Shaping a nanobody against human Toll-like receptor 5

The target, from human TLR5: YKYDAYLCFSSKDFTWVQNALLKHLDTQYSDQNRFNLCFEERDFVPGENRIANIQDAIWNSRKIVCLVSRHFLRDGWCLEAFSYAQGRCLSDLNSALIMVVVGSLSQYQLMKHQSIRGFVQKQQYLRWPEDLQDVGWFLHKLSQQI

The starting nanobody: EVQLVESGGGLVQPGGSLRLSCAASGFTFSDYAMGWFRQAPGQEREFVALISWSGGSTDYSDSAKGRFTISRDNAKNTVYLQMNSLKPEDTGVYFCAAVEYIFDSSGTYDYWGQGTQVTVSS

In silico complex, binder last:
Amino acid sequence: YKYDAYLCFSSKDFTWVQNALLKHLDTQYSDQNRFNLCFEERDFVPGENRIANIQDAIWNSRKIVCLVSRHFLRDGWCLEAFSYAQGRCLSDLNSALIMVVVGSLSQYQLMKHQSIRGFVQKQQYLRWPEDLQDVGWFLHKLSQQI
Amino acid sequence: EVQLVESGGGLVQPGGSLRLSCAASGFTFSDYAMGWFRQAPGQEREFVALISWSGGSTDYSDSAKGRFTISRDNAKNTVYLQMNSLKPEDTGVYFCAAVEYIFDSSGTYDYWGQGTQVTVSS
């Protein structure tokens, strides 16, 4: 695989993704970090079809991390990427899709979205912590799953 | 239009108390973490306190711990800062701020208020 993980998120969440995840996980942000990550704002080919870029990122990455916020759920491209990544997981023996819930989304609110409902029903997701003191442990847990 | 409006600042003697309020509008208040920051003359804005969107988690700067209490009322779209045992070093403009997701105590917030002046002097 070209990448350890593809981070799929709404562009509206980029500032949070950069400060909370990329600075701590991505090798291009620091050589002390562990993972070669892929995300749209840096790694997508300019001028190429966005669906083609998403599909290439999914197939060239060992893991797919979907950062499911209310912005993600309102973005048709993010939902399509989630569905496509699920199709790859069905073709592999190992689950490659990691779902991370971000923000004040309840399980009831998540269950309204058919694309993610299977993961939500099985509670197959991590939740970004509400408590600052848990952020370091979350990053460790996410790193173990990547 | 998003608005954060601070109130409750003023002049107080050392050892006194003030309660700051920040009224929020233009967004779903219960989806946002809320913070208080302060800026003394000639200094950078500094973190004071943070409260999670549910109110279930709080964090404080070292200078605020034990003296200040952050709270919120999601029914009134309001966040509060109760400041006790005030010191001259607490003097500054106090700002309310809002962010969707907590990741650290930095000043990277989506929305900011205009500030309210707190002056602690004899």
């Amino acid at each position: 695989y070209k990448y350890d993980a593809y981070l799929c998120f709404s562009s509206k969440d980029f500032t949070w993704v950069q400060n909370a995840l990329l600075k701590h996980l991505d090798t291009q942000y620091s050589d002390q970090n562990r993972f070669n990550l892929c995300f749209e704002e840096r790694d997508f080919v300019p001028g190429e079809n966005r669906i083609a870029n998403i599909q290439d990122a999914i197939w060239n990455s060992r893991k797919i991390v979907c950062l499911v916020s209310r912005h993600f759920l309102r973005d048709g491209w993010c939902l399509e990427a989630f569905s496509y990544a699920q199709g790859r997981c069905l073709s592999d023996l190992n689950s490659a899709l990691i779902m991370v819930v971000v923000g004040s989304l309840s399980q009831y609110q998540l269950m309204k979205h058919q694309s993610i409902r299977g993961f939500v029903q099985k509670q197959q997701y991590l939740r970004w912590p509400e408590d600052l003191q848990d952020v370091g442990w979350f990053l460790h847990k996410l790193s173990q799953q990547i | 239009e998003v608005q954060l409006v601070e109130s409750g600042g003023g002049l107080v003697q050392p050892g006194g108390s003030l309660r700051l309020s920040c009224a929020a509008s233009g967004f779903t208040f219960s989806d946002y973490a809320m913070g208080w920051f302060r800026q003394a003359p000639g200094q950078e804005r500094e973190f004071v306190a943070l409260i999670s969107w549910s109110g279930g988690s709080t964090d404080y700067s070292d200078s605020a711990k034990g003296r200040f209490t952050i709270s919120r009322d999601n029914a009134k779209n309001t966040v509060y800062l109760q400041m006790n045992s005030l010191k001259p070093e607490d003097t500054g403009v106090y700002f309310c701020a809002a962010v969707e997701y907590i990741f650290d105590s930095s000043g990277t917030y989506d929305y900011w208020g205009q500030g309210t002046q707190v002056t602690v002097s004899s």

The site has two neighbouring patches. The nanobody's CDR2 meets target loop residues E130 and D131 and helical L132, while CDR3 reaches target D13, W16, N19, A20, R70 and H71 in helices, along with V102, G103 and W128. From CDR1, binder D31 forms a salt bridge with target R70. Numbering runs sequentially along each chain, not by an antibody scheme.

Every structure and binding outcome here comes from computation, not experiment. Each round makes substitutions in the incumbent, the best design so far.

1. What does S57R+F103Y do to the starting design? Computed binding goes down. In CDR2, R57 trades serine's hydrogen bond to target D131 for a salt bridge, while binder S54 loses its backbone hydrogen bond to target E130. In CDR3, Y103 keeps phenylalanine's contacts with target W16, N19 and A20. The long arginine may unsettle CDR2, though neither substitution is tested alone.

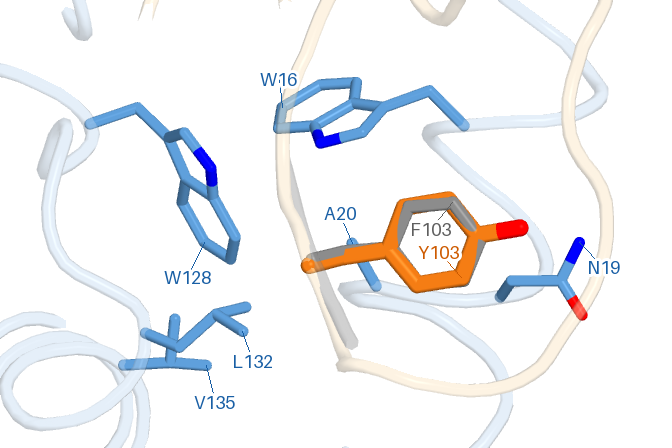
F103Y near target W16, N19 and A20, with the old side chain gray, the new one orange and target residues blue. Each close-up shows one of several predicted models, with close polar atoms joined by dashes; the text goes by what most predictions agree on, which may be fewer bonds.

2. Suppose both changes fall in CDR3, as I102R+F103Y? Predicted binding is essentially unchanged, and the starting design stays. Like isoleucine, R102 lies against target L132 and makes a backbone hydrogen bond to target W128; Y103 keeps the same neighbours. Arginine's hydrocarbon stem can plausibly stand in for isoleucine.

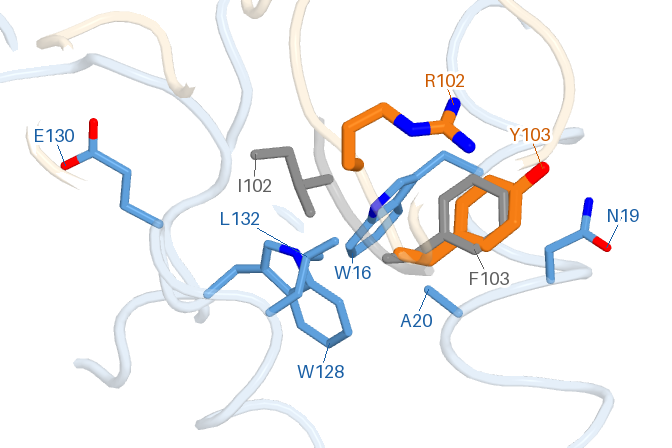
I102R+F103Y among target W16, N19, W128 and L132.

3. How about S54T+F103Y? Predicted affinity is slightly higher, making this the incumbent. Threonine preserves serine's hydrogen bonds to target E130 and adds packing there, while Y103 now hydrogen-bonds to target N19. Binder W53 and T108 also settle against target G103 and T15, respectively. Both substitutions add a small group without sacrificing contacts, and either could be responsible.

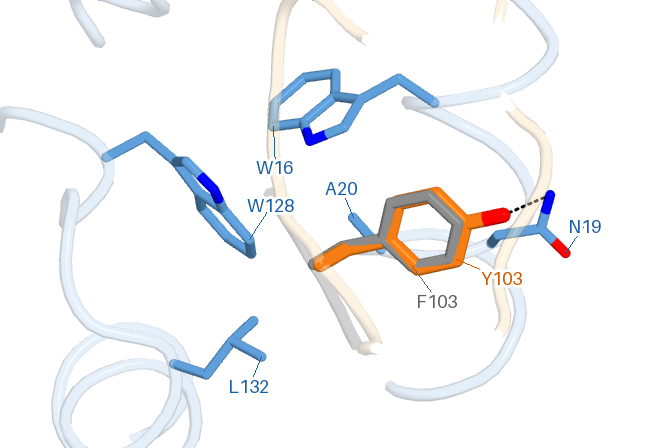
F103Y beside target W16, N19 and A20.

4. What happens when two aromatics shrink, in W53S+Y101N? The pair is predicted to weaken binding and is dropped. W53 rests against target G103, S104 and E130, whereas serine only grazes the latter two. N101 still meets target W16 and V102 and bonds to the G103 backbone, but lacks tyrosine's hydrogen bond to target D13. Binder D31 and T54 lose contacts too, suggesting that the rings brace their surroundings.

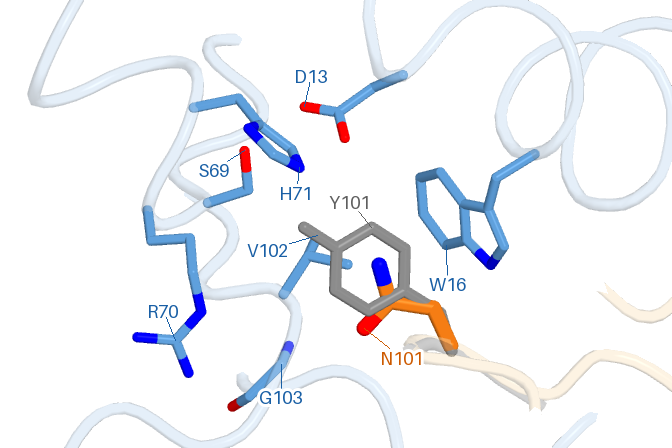
Y101N among target D13, W16, V102 and G103.

5. And W53R+T54S, both in CDR2? Predicted binding is slightly reduced, so the incumbent holds. R53 gains a salt bridge to target E130 and a hydrogen bond to the target G103 backbone. However, S54 gives up threonine's packing, binder D31 stops leaning on target R70, and binder E100 loses its hydrogen bond to target H71. Matching a charge apparently does not cover these costs.

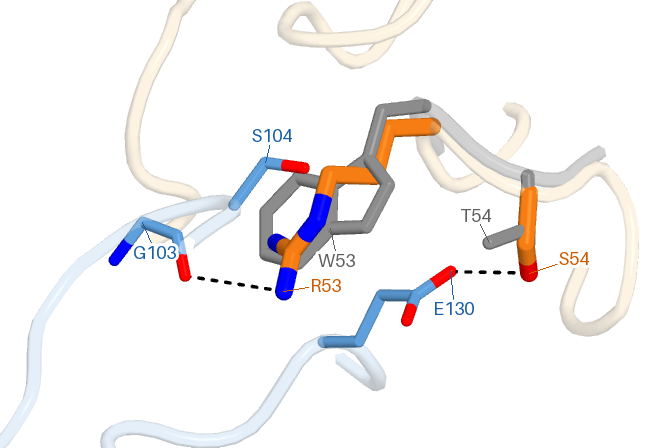
W53R+T54S with target G103, S104 and E130.

6. What would you expect from T54R alone? It is predicted to be deleterious and is not kept. Arginine forms a salt bridge with target E130, but threonine's hydrogen bonds and close fit disappear. This carboxylate seems better served by a short hydroxyl side chain than by a long, flexible cation.

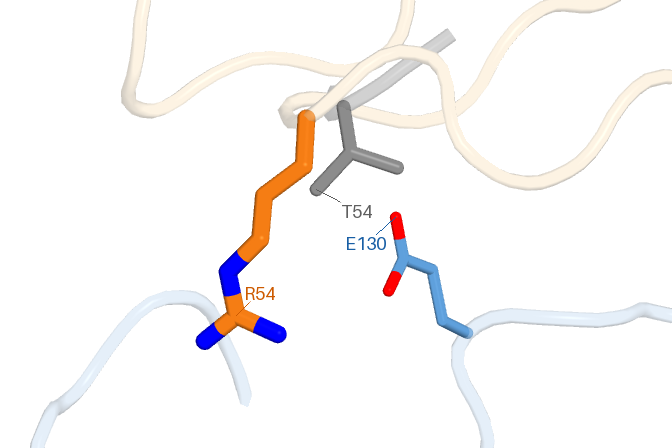
T54R next to target E130.

7. How does the bulkier combination T54Y+Y103W fare? Predicted affinity is lower, and the incumbent stands. Y54 abandons target E130 and merely brushes target S104, while binder S57 lets go of target D131. W103 still covers target W16, N19 and A20, but without the hydrogen bond to N19. Bulk at position 54 is again a likely culprit, although tryptophan may contribute.

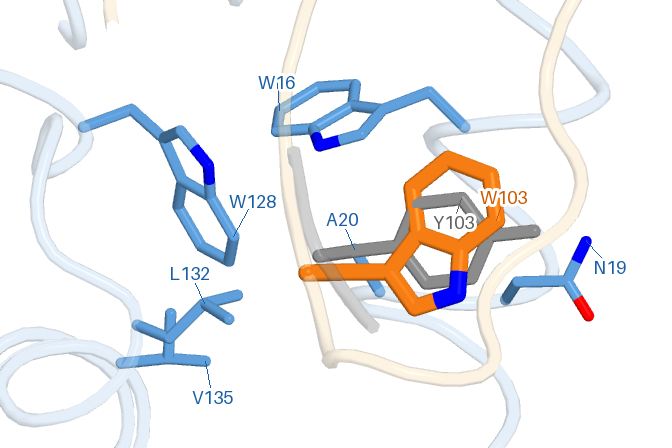
Y103W alongside target W16, N19 and A20.

8. Where does S30D+T54S lead? Computed binding goes up slightly, and the incumbent becomes S30D+F103Y relative to the start. In CDR1, position 30 scarcely reaches target S104 as either serine or aspartate. S54 retains the hydrogen bonds to target E130 but sheds packing, and a few contacts elsewhere fade. The contacts do not explain this gain.

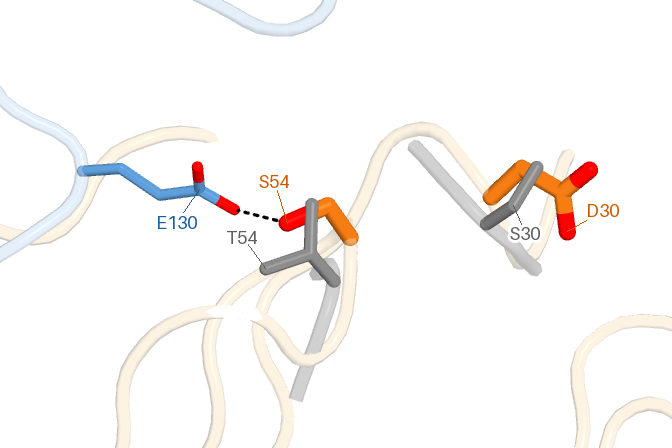
S30D+T54S, shown with target E130.

9. What follows from A33Y+Y101W? Predicted binding is reduced, and both are discarded. In CDR1, alanine has no steady contact, whereas Y33 touches target E130 and L132 and bonds to the E130 backbone. W101 spreads toward target S69 and H71 but loses the hydrogen bond to D13. The bonds from binder E100 to target H71 and binder I102 to target W128 also vanish, so the larger rings may displace CDR3.

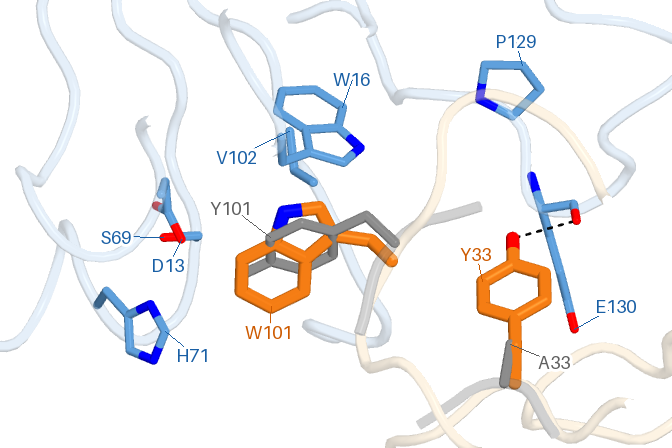
A33Y+Y101W with target D13, W16, H71 and E130.

10. What if two acids are removed, through D30S+E100T? Computed binding goes down sharply, leaving the incumbent in place. Position 30 remains marginal. Binder E100 sits near the like charge of target D13 but hydrogen-bonds to target H71; threonine relieves that repulsion yet holds no steady contact. Since D30 arrived with only a slight gain, losing glutamate's reach and charge probably accounts for most of the fall.

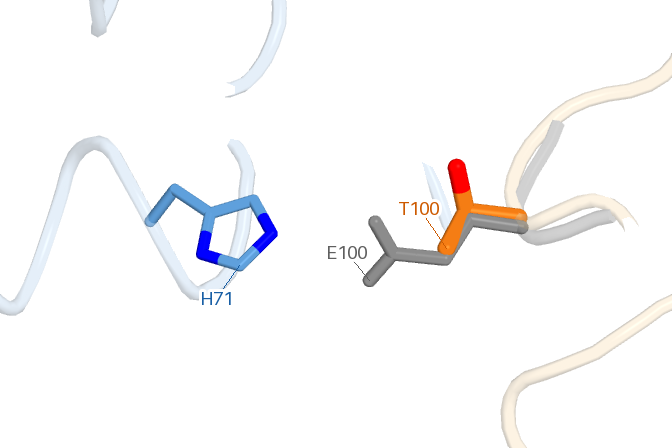
E100T near target H71.

11. Does D30S+S57T+D59Y change the picture? Predicted affinity is slightly lower, and nothing carries forward. T57 meets target D131 much as serine does. In CDR2, Y59 turns a faint touch on target L132 into packing, with hydrogen bonds to its backbone and to target D131. Position 30 still hardly engages. Losing D30 might offset the additions, but the contacts give no clear reason.

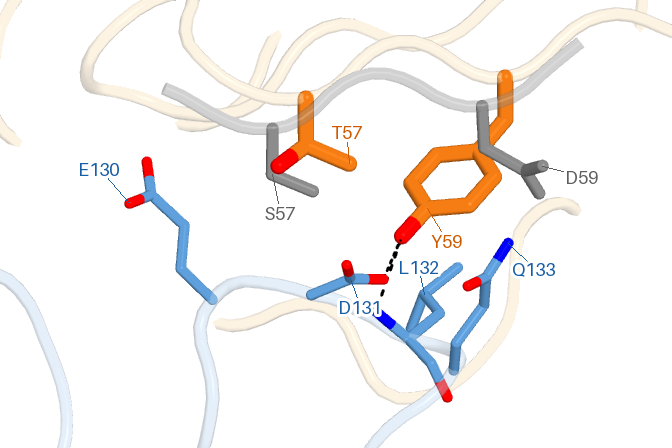
S57T+D59Y beside target D131 and L132.

12. What about T108Y alone, in CDR3? It is predicted to strengthen binding and joins the incumbent. Threonine has no stable contact, whereas tyrosine lies against target T15. The ring's longer reach to this helix seems to outweigh the loss of binder Y103's hydrogen bond to target N19.

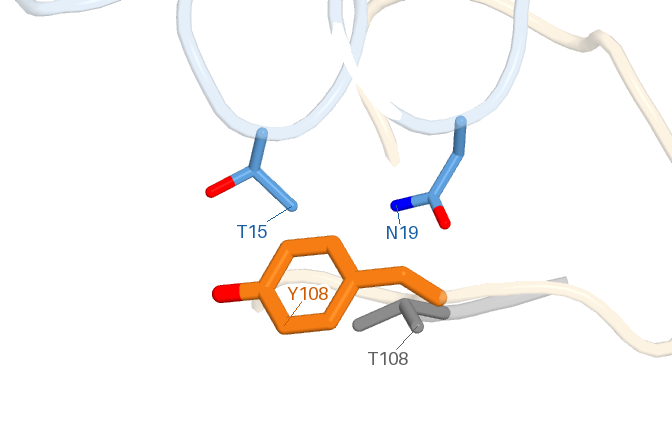
T108Y with target T15 and N19.

13. How does D30S+S105L+Y108T compare? The set is predicted to be deleterious and is put aside. In CDR3, L105 nestles against target L132, which serine only skims, but T108 keeps little of tyrosine's contact with target T15. Position 30 stays peripheral. The new hydrophobic contact apparently cannot repay the two reversions.

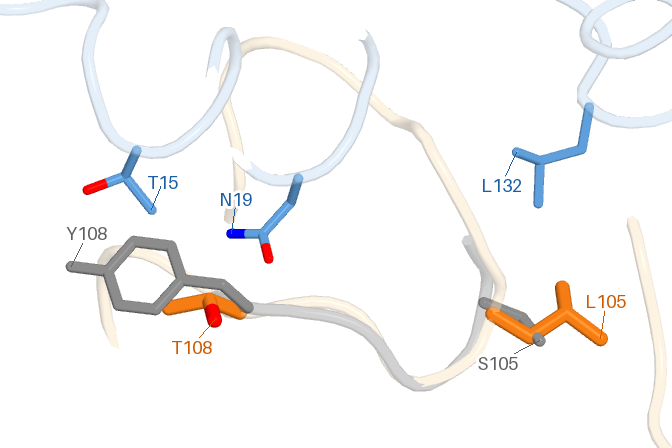
S105L+Y108T among target T15, N19 and L132.

14. And the same reversions in D30S+A33H+Y108T? The result is predicted to be about neutral, so the incumbent remains. H33 gains only a glancing touch on target E130, S30 stays marginal, T108 leaves target T15, and binder E100 loses both its bond to target H71 and its proximity to D13. Histidine may compensate for the reversions, but the contacts do not show how.

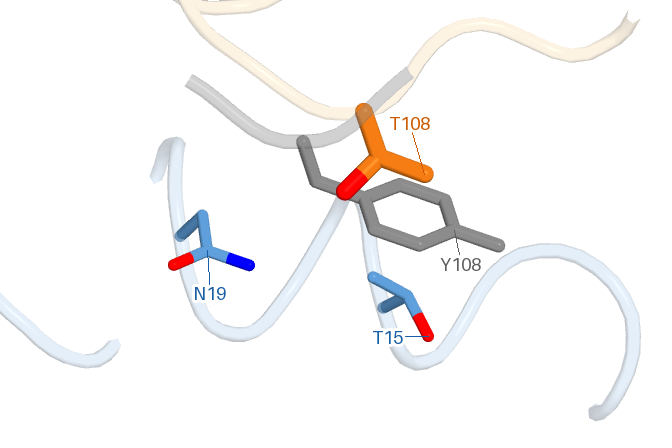
Y108T near target T15 and N19.

The best design is that of round 12, S30D+F103Y+T108Y, with a confidently modelled interface and predicted binding greatly improved over the start.

Its sequence: EVQLVESGGGLVQPGGSLRLSCAASGFTFDDYAMGWFRQAPGQEREFVALISWSGGSTDYSDSAKGRFTISRDNAKNTVYLQMNSLKPEDTGVYFCAAVEYIYDSSGYYDYWGQGTQVTVSS

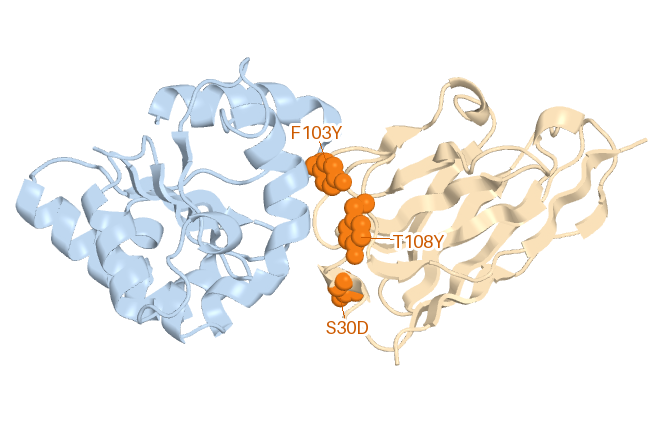
The final complex, with the target pale blue, the binder pale orange and the side chains of S30D+F103Y+T108Y as orange spheres.

So what does this target want? In CDR3, the predictions favor glutamate at 100 facing target R70 and H71, tyrosine at 101 against target D13 and W16, an aromatic at 103 over target N19 and A20, and tyrosine at 108 reaching target T15, the one gain traced to a single substitution. Binder position 102 bonds to target W128 through its backbone and appears to tolerate isoleucine or arginine.

In CDR2, they favor W53 flanked by small hydroxyl residues, S52 and serine or threonine at 54, all gathered around target E130. In CDR1, D31 pairs with target R70, and aspartate at 30 may help modestly for reasons that remain unclear.

The predictions argue against bulk at binder position 54 and, less directly, against shortening E100 or replacing W53 or Y101. Arginines facing the target's acidic loop deserve particular caution: each makes a salt bridge, yet each of those designs loses existing hydrogen bonds and has lower predicted affinity.